Shaping a nanobody against a PepSY domain protein

A leucine, the last of three in a row along a strand, marks this site on the peptidase propeptide and YPEB domain protein from Chromatiaceae. The binder is a 117-residue nanobody. All structures and binding changes here are computed predictions, not laboratory observations.

Target sequence: MISQNYSIKWRVALAALLFSASWSLKADLGHNEALRLRQEGKILSFEEILGAALKRYPGALLLESDLEQRRKNIFIYELEILTTSGVVRELKINASDGQIVKDQIDD

Starting nanobody: QWQLVESGGGLVQAGGSLRLSCTASGFTVSDNAMGWYRQTAGNEREWVAFILSNGETGYADSVKGRFTISRDNAKNTVYLQMNSLKPEDTAVYYCAARNRDANSISWGQGTPVTVSS

Predicted starting complex, target first:
């Protein structure tokens, strides 16, 4: 006969499960997974992605980058860049075709 | 006050190697994203390599596999190891960092590299 104490553990586990499910729909990819996707031709090279950003903001300095999976076959690079005008911008770039899908000031 | 000073450029034969250094003063290289760029006469500066504050690195396709960016935190220095050099690598090489005081990009003076055939 198995007995479990559930009131706090169940609430915490349920909240963690819901939060984890949200994160698994929009998860940052590890280094090895990004490499595999590049080798399989599913995403562009990072130079192509950064190239799209630098075409829009010539001379910008890359500050941070992350590769996210939005859906099973939809991958987004999120870049933070410092522009020559002194503005930090957050760019979201479709990793498969290099299109900038969002461009906003990163306060 | 903070500065970036590049060194290590020079004349080298094709197939040779050089190591460029970018020494920072006034800030800590490990806390900042840093980049190497290069410029030929009459052209815009082109990105070569980056190292982010978390240690991630990346390279232009034209140098991938031949160049390696690294940092030595004890010397507050970022390096660009350049192997298997080609004449098309001839340029003035610049390092860059964020100047947090002015929220701008700060550049060194540049170190010229000439690769002869």
């Amino acid at each position: 006969m198995i007995s479990q104490n559930y009131s706090i553990k169940w609430r915490v586990a349920l909240a963690a499960l819901l939060f984890s499910a949200s994160w698994s729909l929009k998860a940052d990819l590890g280094h090895n997974e990004a490499l595999r996707l590049r080798q399989e031709g599913k995403i562009l090279s990072f130079e192509e992605i950064l190239g799209a950003a630098l075409k829009r903001y010539p001379g910008a300095l890359l500050l941070e980058s992350d590769l996210e999976q939005r859906r099973k076959n939809i991958f987004i690079y999120e870049l933070e860049i410092l522009t020559t005008s002194g503005v930090v911008r957050e760019l979201k770039i479709n990793a498969s075709d290099g299109q900038i899908v969002k461009d906003q000031i990163d306060d | 006050q903070w500065q970036l000073v590049e060194s290590g450029g020079g004349l080298v034969q094709a197939g040779g190697s050089l190591r460029l250094s970018c020494t920072a003063s006034g800030f800590t290289v490990s806390d900042n994203a840093m980049g190497w760029y290069r410029q030929t006469a009459g052209n815009e500066r082109e990105w070569v390599a980056f190292i982010l504050s978390n240690g991630e690195t990346g390279y232009a396709d034209s140098v991938k596999g031949r160049f390696t960016i690294s940092r030595d935190n004890a010397k507050n220095t970022v390096y660009l190891q350049m192997n298997s050099l080609k004449p098309e690598d001839t340029a003035v090489y610049y390092c860059a960092a964020r100047n947090r005081d002015a929220n701008s990009i700060s550049w060194g003076q540049g170190t010229p590299v000439t690769v002869s055939s």

Numbering runs sequentially along each chain and follows no antibody scheme. The target's three leucines are L61, L62 and L63. At the start, the binder covers them and target L82 with its three binding loops: A33 in CDR1, F50 and L52 in CDR2, and R98 and I105 in CDR3. Binder framework residue W47 lies against the target helix carrying F46, E47, L50 and L54. The starting design is the current lead until a trial beats it.

Problem 1. Describe the change in predicted affinity resulting from S104L/I105H.

Solution. It falls sharply, and both substitutions are dropped. In CDR3, S104 only grazes target L82, while I105 rests against target A60, L61 and L82. The variant has no reliable bound structure. A polar histidine may suit that greasy patch poorly, though the two substitutions are not tested apart.

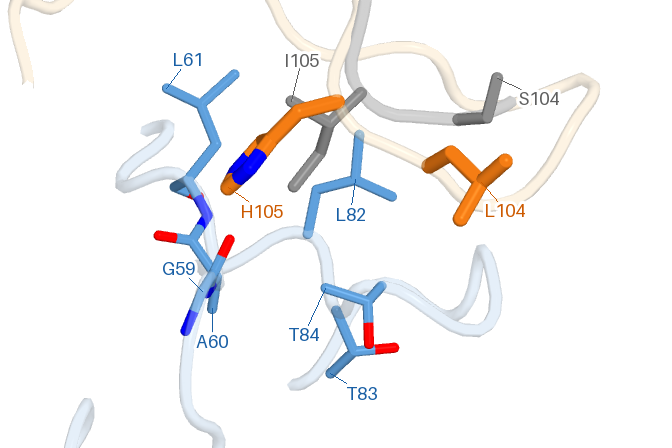
S104L/I105H overlaid on the earlier pose near target A60, L61 and L82, with old side chains gray, new ones orange and target residues blue. Dashes in these pictures mark polar contacts in a single prediction; the description keeps to bonds found in a majority of the models.

Problem 2. Is predicted binding lower or higher after M34T/A96W?

Solution. Lower, so the current lead stays. M34 in CDR1 and A96 in CDR3 both brush target L61, and the variant cannot be placed with confidence. Such faint contacts explain little, but a bulky tryptophan or the loss of methionine could disturb the nanobody's own packing.

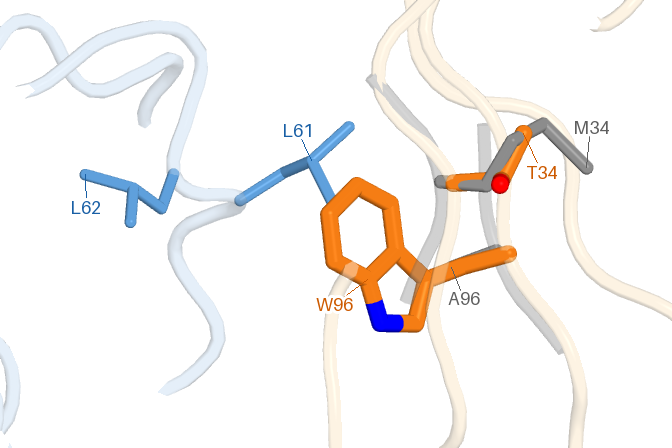
M34T/A96W overlaid on the earlier pose beside target L61 and L62.

Problem 3. Is R98G/D101E tolerated without loss of predicted affinity?

Solution. Yes, and predicted affinity even improves, making this the current lead. In CDR3, R98 lies against target L63 and L82, which glycine merely skims, and position 101 makes no lasting contact before or after. Binder R100 now settles on target L63 and forms a salt bridge with target E80, while binder N103 trades its hydrogen bond to the backbone of target G86 for packing there. Glycine plausibly lets the loop rearrange, although D101E may contribute.

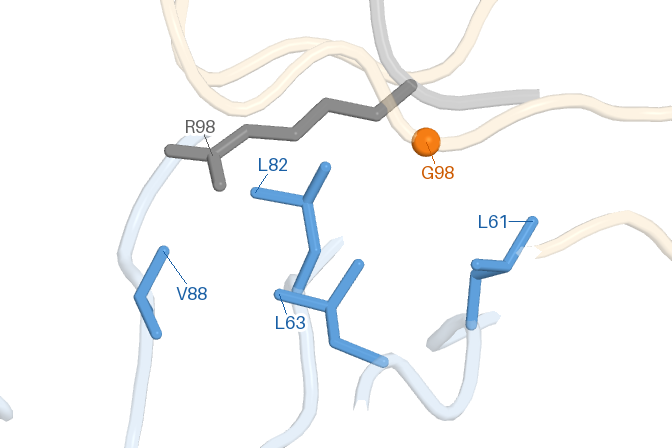
R98G among target L61, L63, L82 and V88.

Problem 4. Rank A33T/N103D against the current lead: which is predicted to bind more strongly?

Solution. The current lead, by far. Its A33 sits against target L63 and its CDR3 residue N103 against target G86, whereas the variant finds no convincing placement. Branched threonine may crowd the leucine, or aspartate may bring an unwelcome charge.

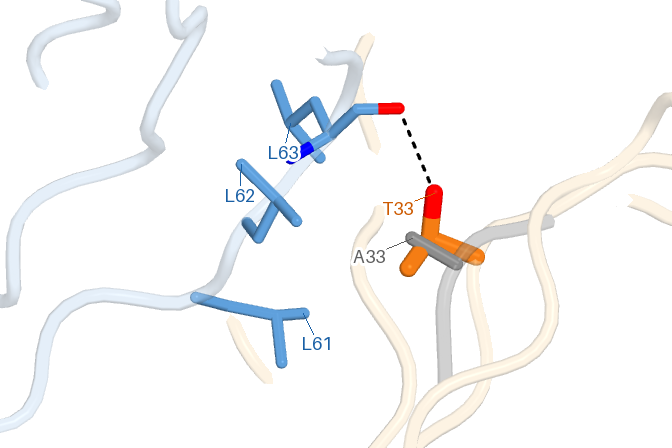
A33T beside target L61, L62 and L63.

Problem 5. How does predicted affinity change with L52Y/I105H?

Solution. It drops steeply, and the pair is discarded. Binder L52 spans target L62, L63 and E64, and binder I105 covers target A60, L61 and L82. How the variant would sit is unclear. A second loss involving I105H casts suspicion on histidine, but tyrosine could also be too large against the strand.

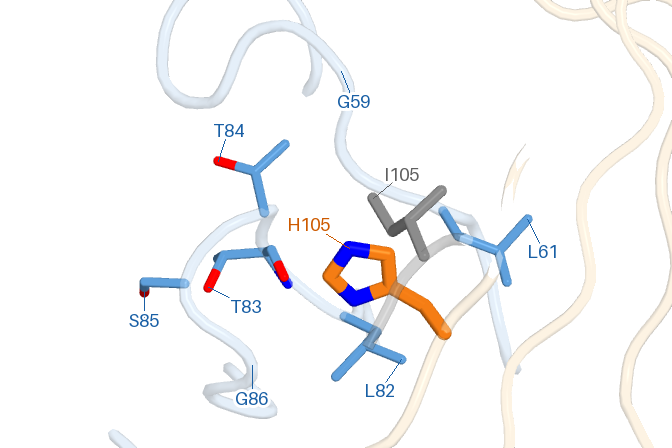
I105H near target G59, L61, L82 and T84.

Problem 6. Does N103I/I105N leave modelled binding lower or higher?

Solution. Much lower, and the current lead stands. Binder N103 normally meets target G86, next to the leucine patch under binder I105, but no dependable complex emerges for the variant. Asparagine, like histidine, makes position 105 polar, which suggests that this patch needs a hydrophobic partner.

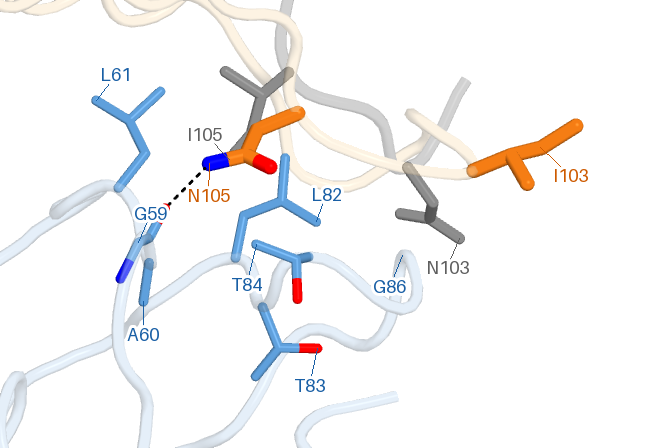
N103I/I105N near target A60, L61, L82 and G86.

Problem 7. Can the binder take L52W/R100N without losing predicted affinity?

Solution. No, the predicted loss is large, and neither substitution is kept. The variant's position on the target is uncertain. Tryptophan may overfill the space L52 occupies along target L62 to E64, and short, neutral asparagine cannot reproduce the salt bridge from R100 to target E80. Either could be responsible.

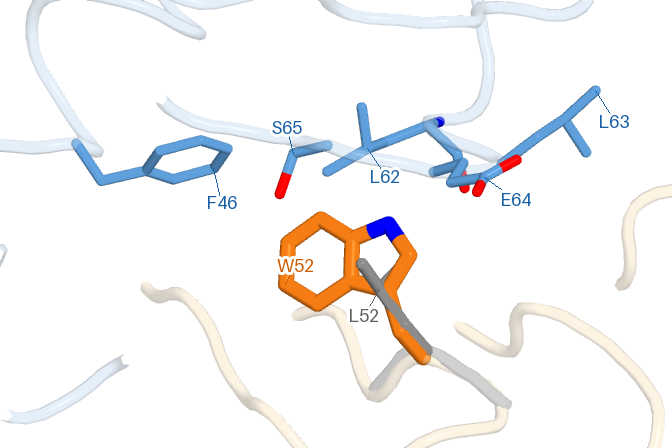
L52W overlaid on the earlier pose near target F46 and L62 to S65.

Problem 8. Which is expected to bind more strongly, G98S/R100N or the current lead?

Solution. The current lead, by a wide margin. Its G98 lightly touches target L61, L63 and L82, while its R100 engages target L63 and E80. The variant yields no trustworthy arrangement. Losing the arginine is again a plausible cause, though serine may also restrict a loop shape that glycine allows.

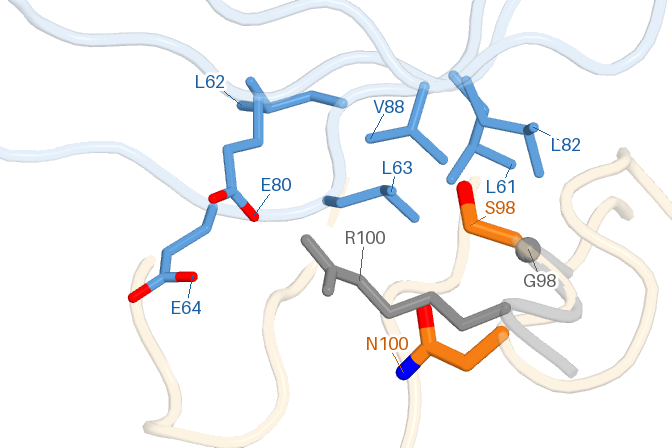
G98S/R100N overlaid on the earlier pose near target L63, E80 and L82.

Problem 9. Describe what G58V/N103D does to predicted affinity.

Solution. It holds about steady, so the current lead is retained. In CDR2, G58 grazes target E47, whereas valine leans on target F46. Binder F50 shifts from target F46 to L54 and L61, binder Y37 gains target G59, and binder L52 loses target E64. These changes may offset one another. Aspartate at 103 still meets target G86, which points toward A33T as the likelier trouble in trial 4.

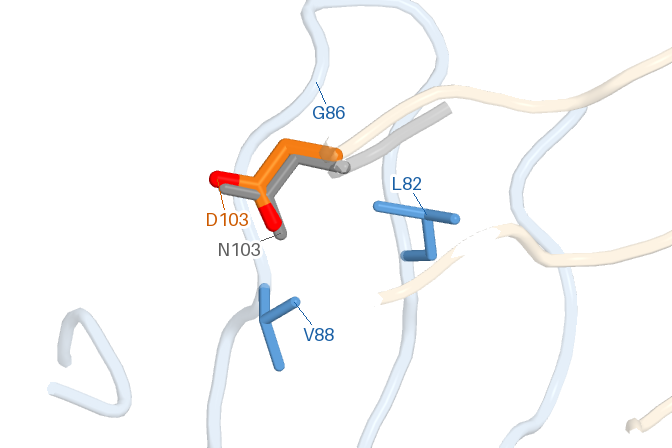
N103D beside target L82, G86 and V88.

Problem 10. Is computed binding lower or higher after N99L/R100S?

Solution. Far lower, and the pair is set aside. N99 in CDR3 has only a glancing contact with target L82, but R100 supplies both packing on target L63 and a charge partner for target E80. Serine is unlikely to do either job, although the variant has no firm bound structure to confirm this.

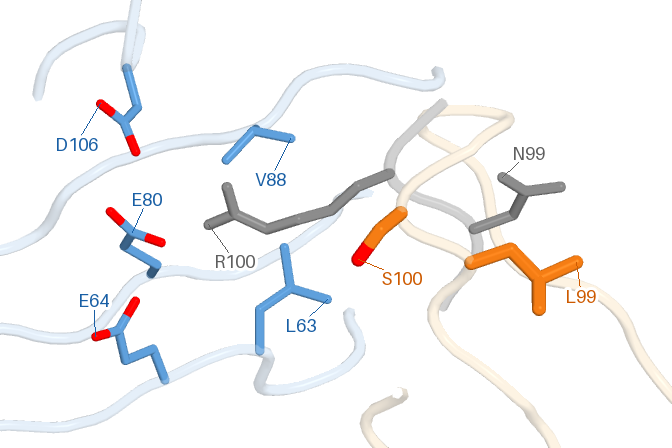
N99L/R100S overlaid on the earlier pose near target L63, E64 and E80.

Problem 11. Is E56H/R100Y tolerated with predicted affinity intact?

Solution. No, predicted affinity falls heavily, and the current lead remains. E56 in CDR2 just reaches target S65, and the variant's contacts cannot be assigned. Tyrosine at 100 could in principle cover target L63, but it offers target E80 no positive charge, hinting that bulk alone does not replace arginine.

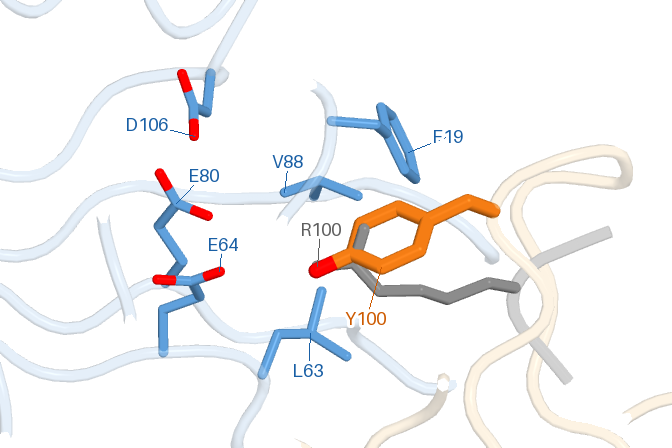
R100Y near target L63, E64, E80 and V88.

Problem 12. Rank F50W/N99M against the current lead for predicted binding.

Solution. The current lead is predicted to be much stronger. Its F50 fits among target F46, L50 and L62, between helix and strand, while its N99 is peripheral. The variant has no well-defined position. The larger tryptophan ring may not fit this hydrophobic groove, though methionine's share is unknown.

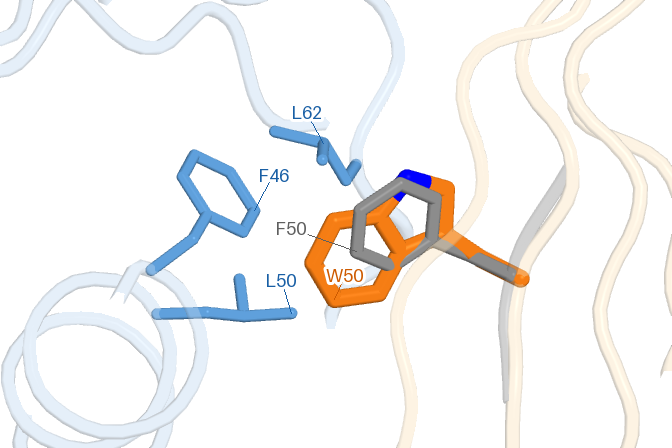
F50W overlaid on the earlier pose among target F46, L50 and L62.

Problem 13. What happens to predicted affinity with A97L/N99F?

Solution. It falls, and neither substitution is carried forward. Although larger and greasier, the new CDR3 side chains still only brush the target, 97 at L61 and 99 at L82. Binder Y37 gains packing against target L61. These contacts do not explain the loss.

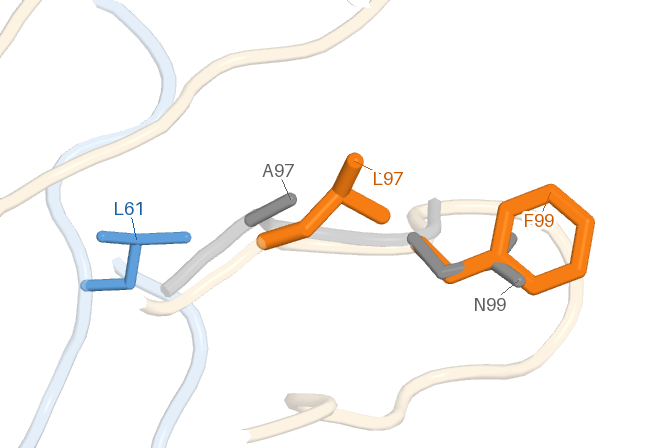
A97L/N99F beside target L61.

Problem 14. Is binding expected to be lower or higher after Y59R/G98M?

Solution. Much lower, leaving the current lead in place. Y59 in CDR2 skims target E47, and binder G98 lies close to target L61, L63 and L82. The variant cannot be positioned reliably. Methionine may undo the loop arrangement gained in trial 3, but size alone is an incomplete explanation, since the starting design accommodates arginine there.

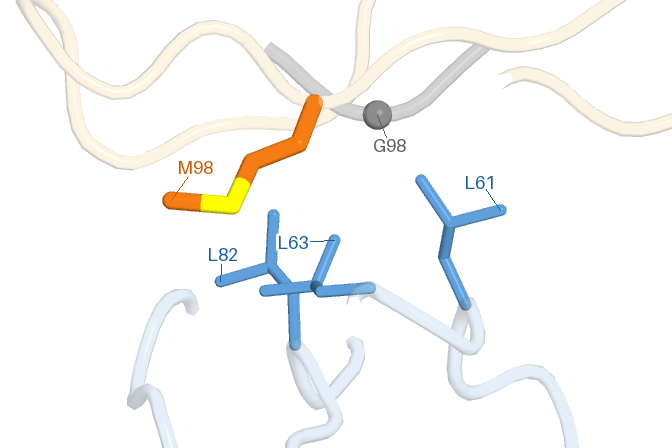
G98M near target L61, L63 and L82.

Problem 15. Is A33T/N103W tolerated without a cost in predicted affinity?

Solution. No, the predicted cost is large, and both are rejected. The binder's contacts from A33 to target L63 and from N103 to target G86 give way to an uncertain complex. Both trials with A33T fare badly, consistent with tight space at 33, though tryptophan at 103 could add crowding of its own.

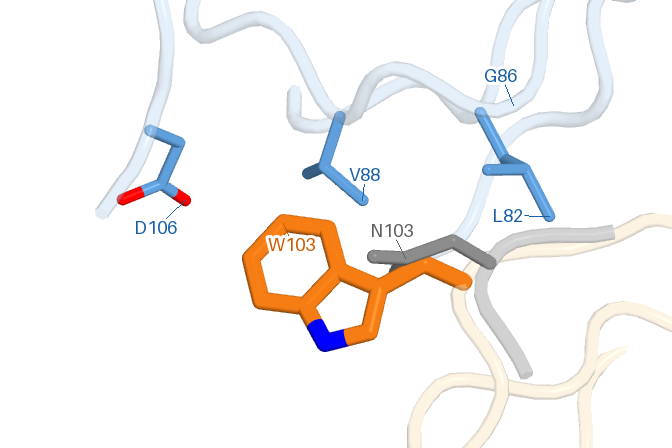
N103W near target L82, G86, V88 and D106.

Problem 16. Rank E56Q/Y59R against the current lead: which has the stronger modelled binding?

Solution. The variant appears stronger and becomes the current lead. Before and after, binder position 56 only grazes target S65 and position 59 only grazes target E47, so the contacts offer no explanation. Removing a negative charge and adding a positive one may suit a target surface bearing E47 and E64. The result also makes G98M the likelier culprit in trial 14.

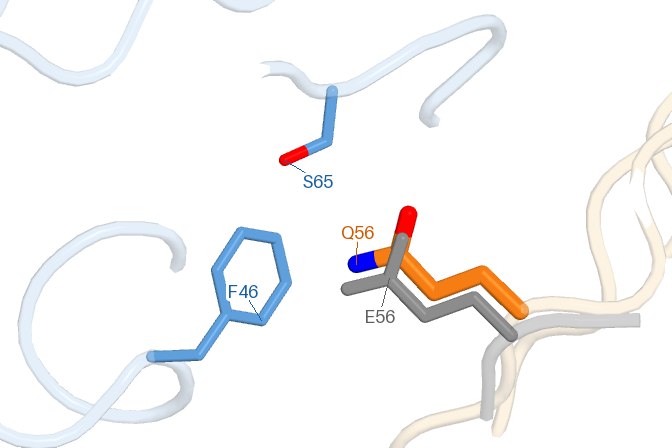
E56Q near target F46 and S65.

Problem 17. Describe the change in predicted affinity resulting from G58V/R59Y.

Solution. It rises, and both substitutions are kept. Binder G58 has no lasting contact in the current lead, whereas valine nestles against target F46, E47 and L50. Position 59, tyrosine again, still only brushes target E47. Binder F50 moves from target F46 to L61, framework K64 comes against target E47, and framework D61 no longer holds its negative charge near that glutamate. Better coverage of the helix is a reasonable inference, but G58V brings no net gain in trial 9, so its value may depend on the accompanying residues.

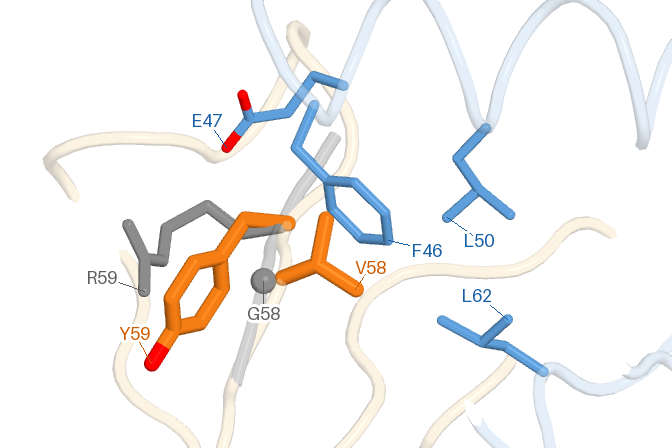
G58V/R59Y near target F46, E47, L50 and L62.

The best design overall comes from trial 17. It carries E56Q/G58V/R98G/D101E and is predicted to bind far better than the starting nanobody.

Final sequence: QWQLVESGGGLVQAGGSLRLSCTASGFTVSDNAMGWYRQTAGNEREWVAFILSNGQTVYADSVKGRFTISRDNAKNTVYLQMNSLKPEDTAVYYCAAGNREANSISWGQGTPVTVSS

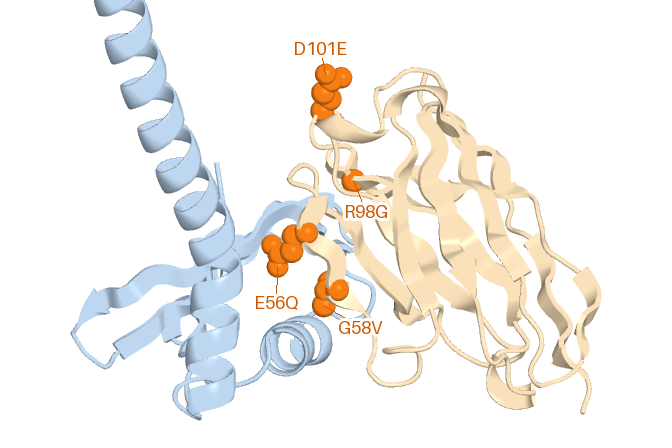
The whole final complex, with the target pale blue, the binder pale orange and side chains that differ from the start as orange spheres.

What does this target want from a binder? The predictions favor closely fitted hydrophobic side chains over its leucines: small A33 on target L63, L52 along target L62 to E64, F50 among target L50, L61 and L62, and I105 on target L61 and L82. Binder W47 and V58 cover the helix, and N103 rests on target G86.

Around that core, they favor positive or neutral polar partners. In the final model, binder R100 forms salt bridges with target E64 and E80, perhaps helped by glycine at 98, and binder K64 forms one with target E47. Binder Q56 hydrogen-bonds to target S65, and binder Y37 to the backbone of target A60.

The predictions argue against replacing R100, making position 105 polar, or enlarging the final side chains at 33, 50, 52 and 98. Because every trial pairs two substitutions, these warnings are firmest where the losses recur most, at binder positions 100 and 105.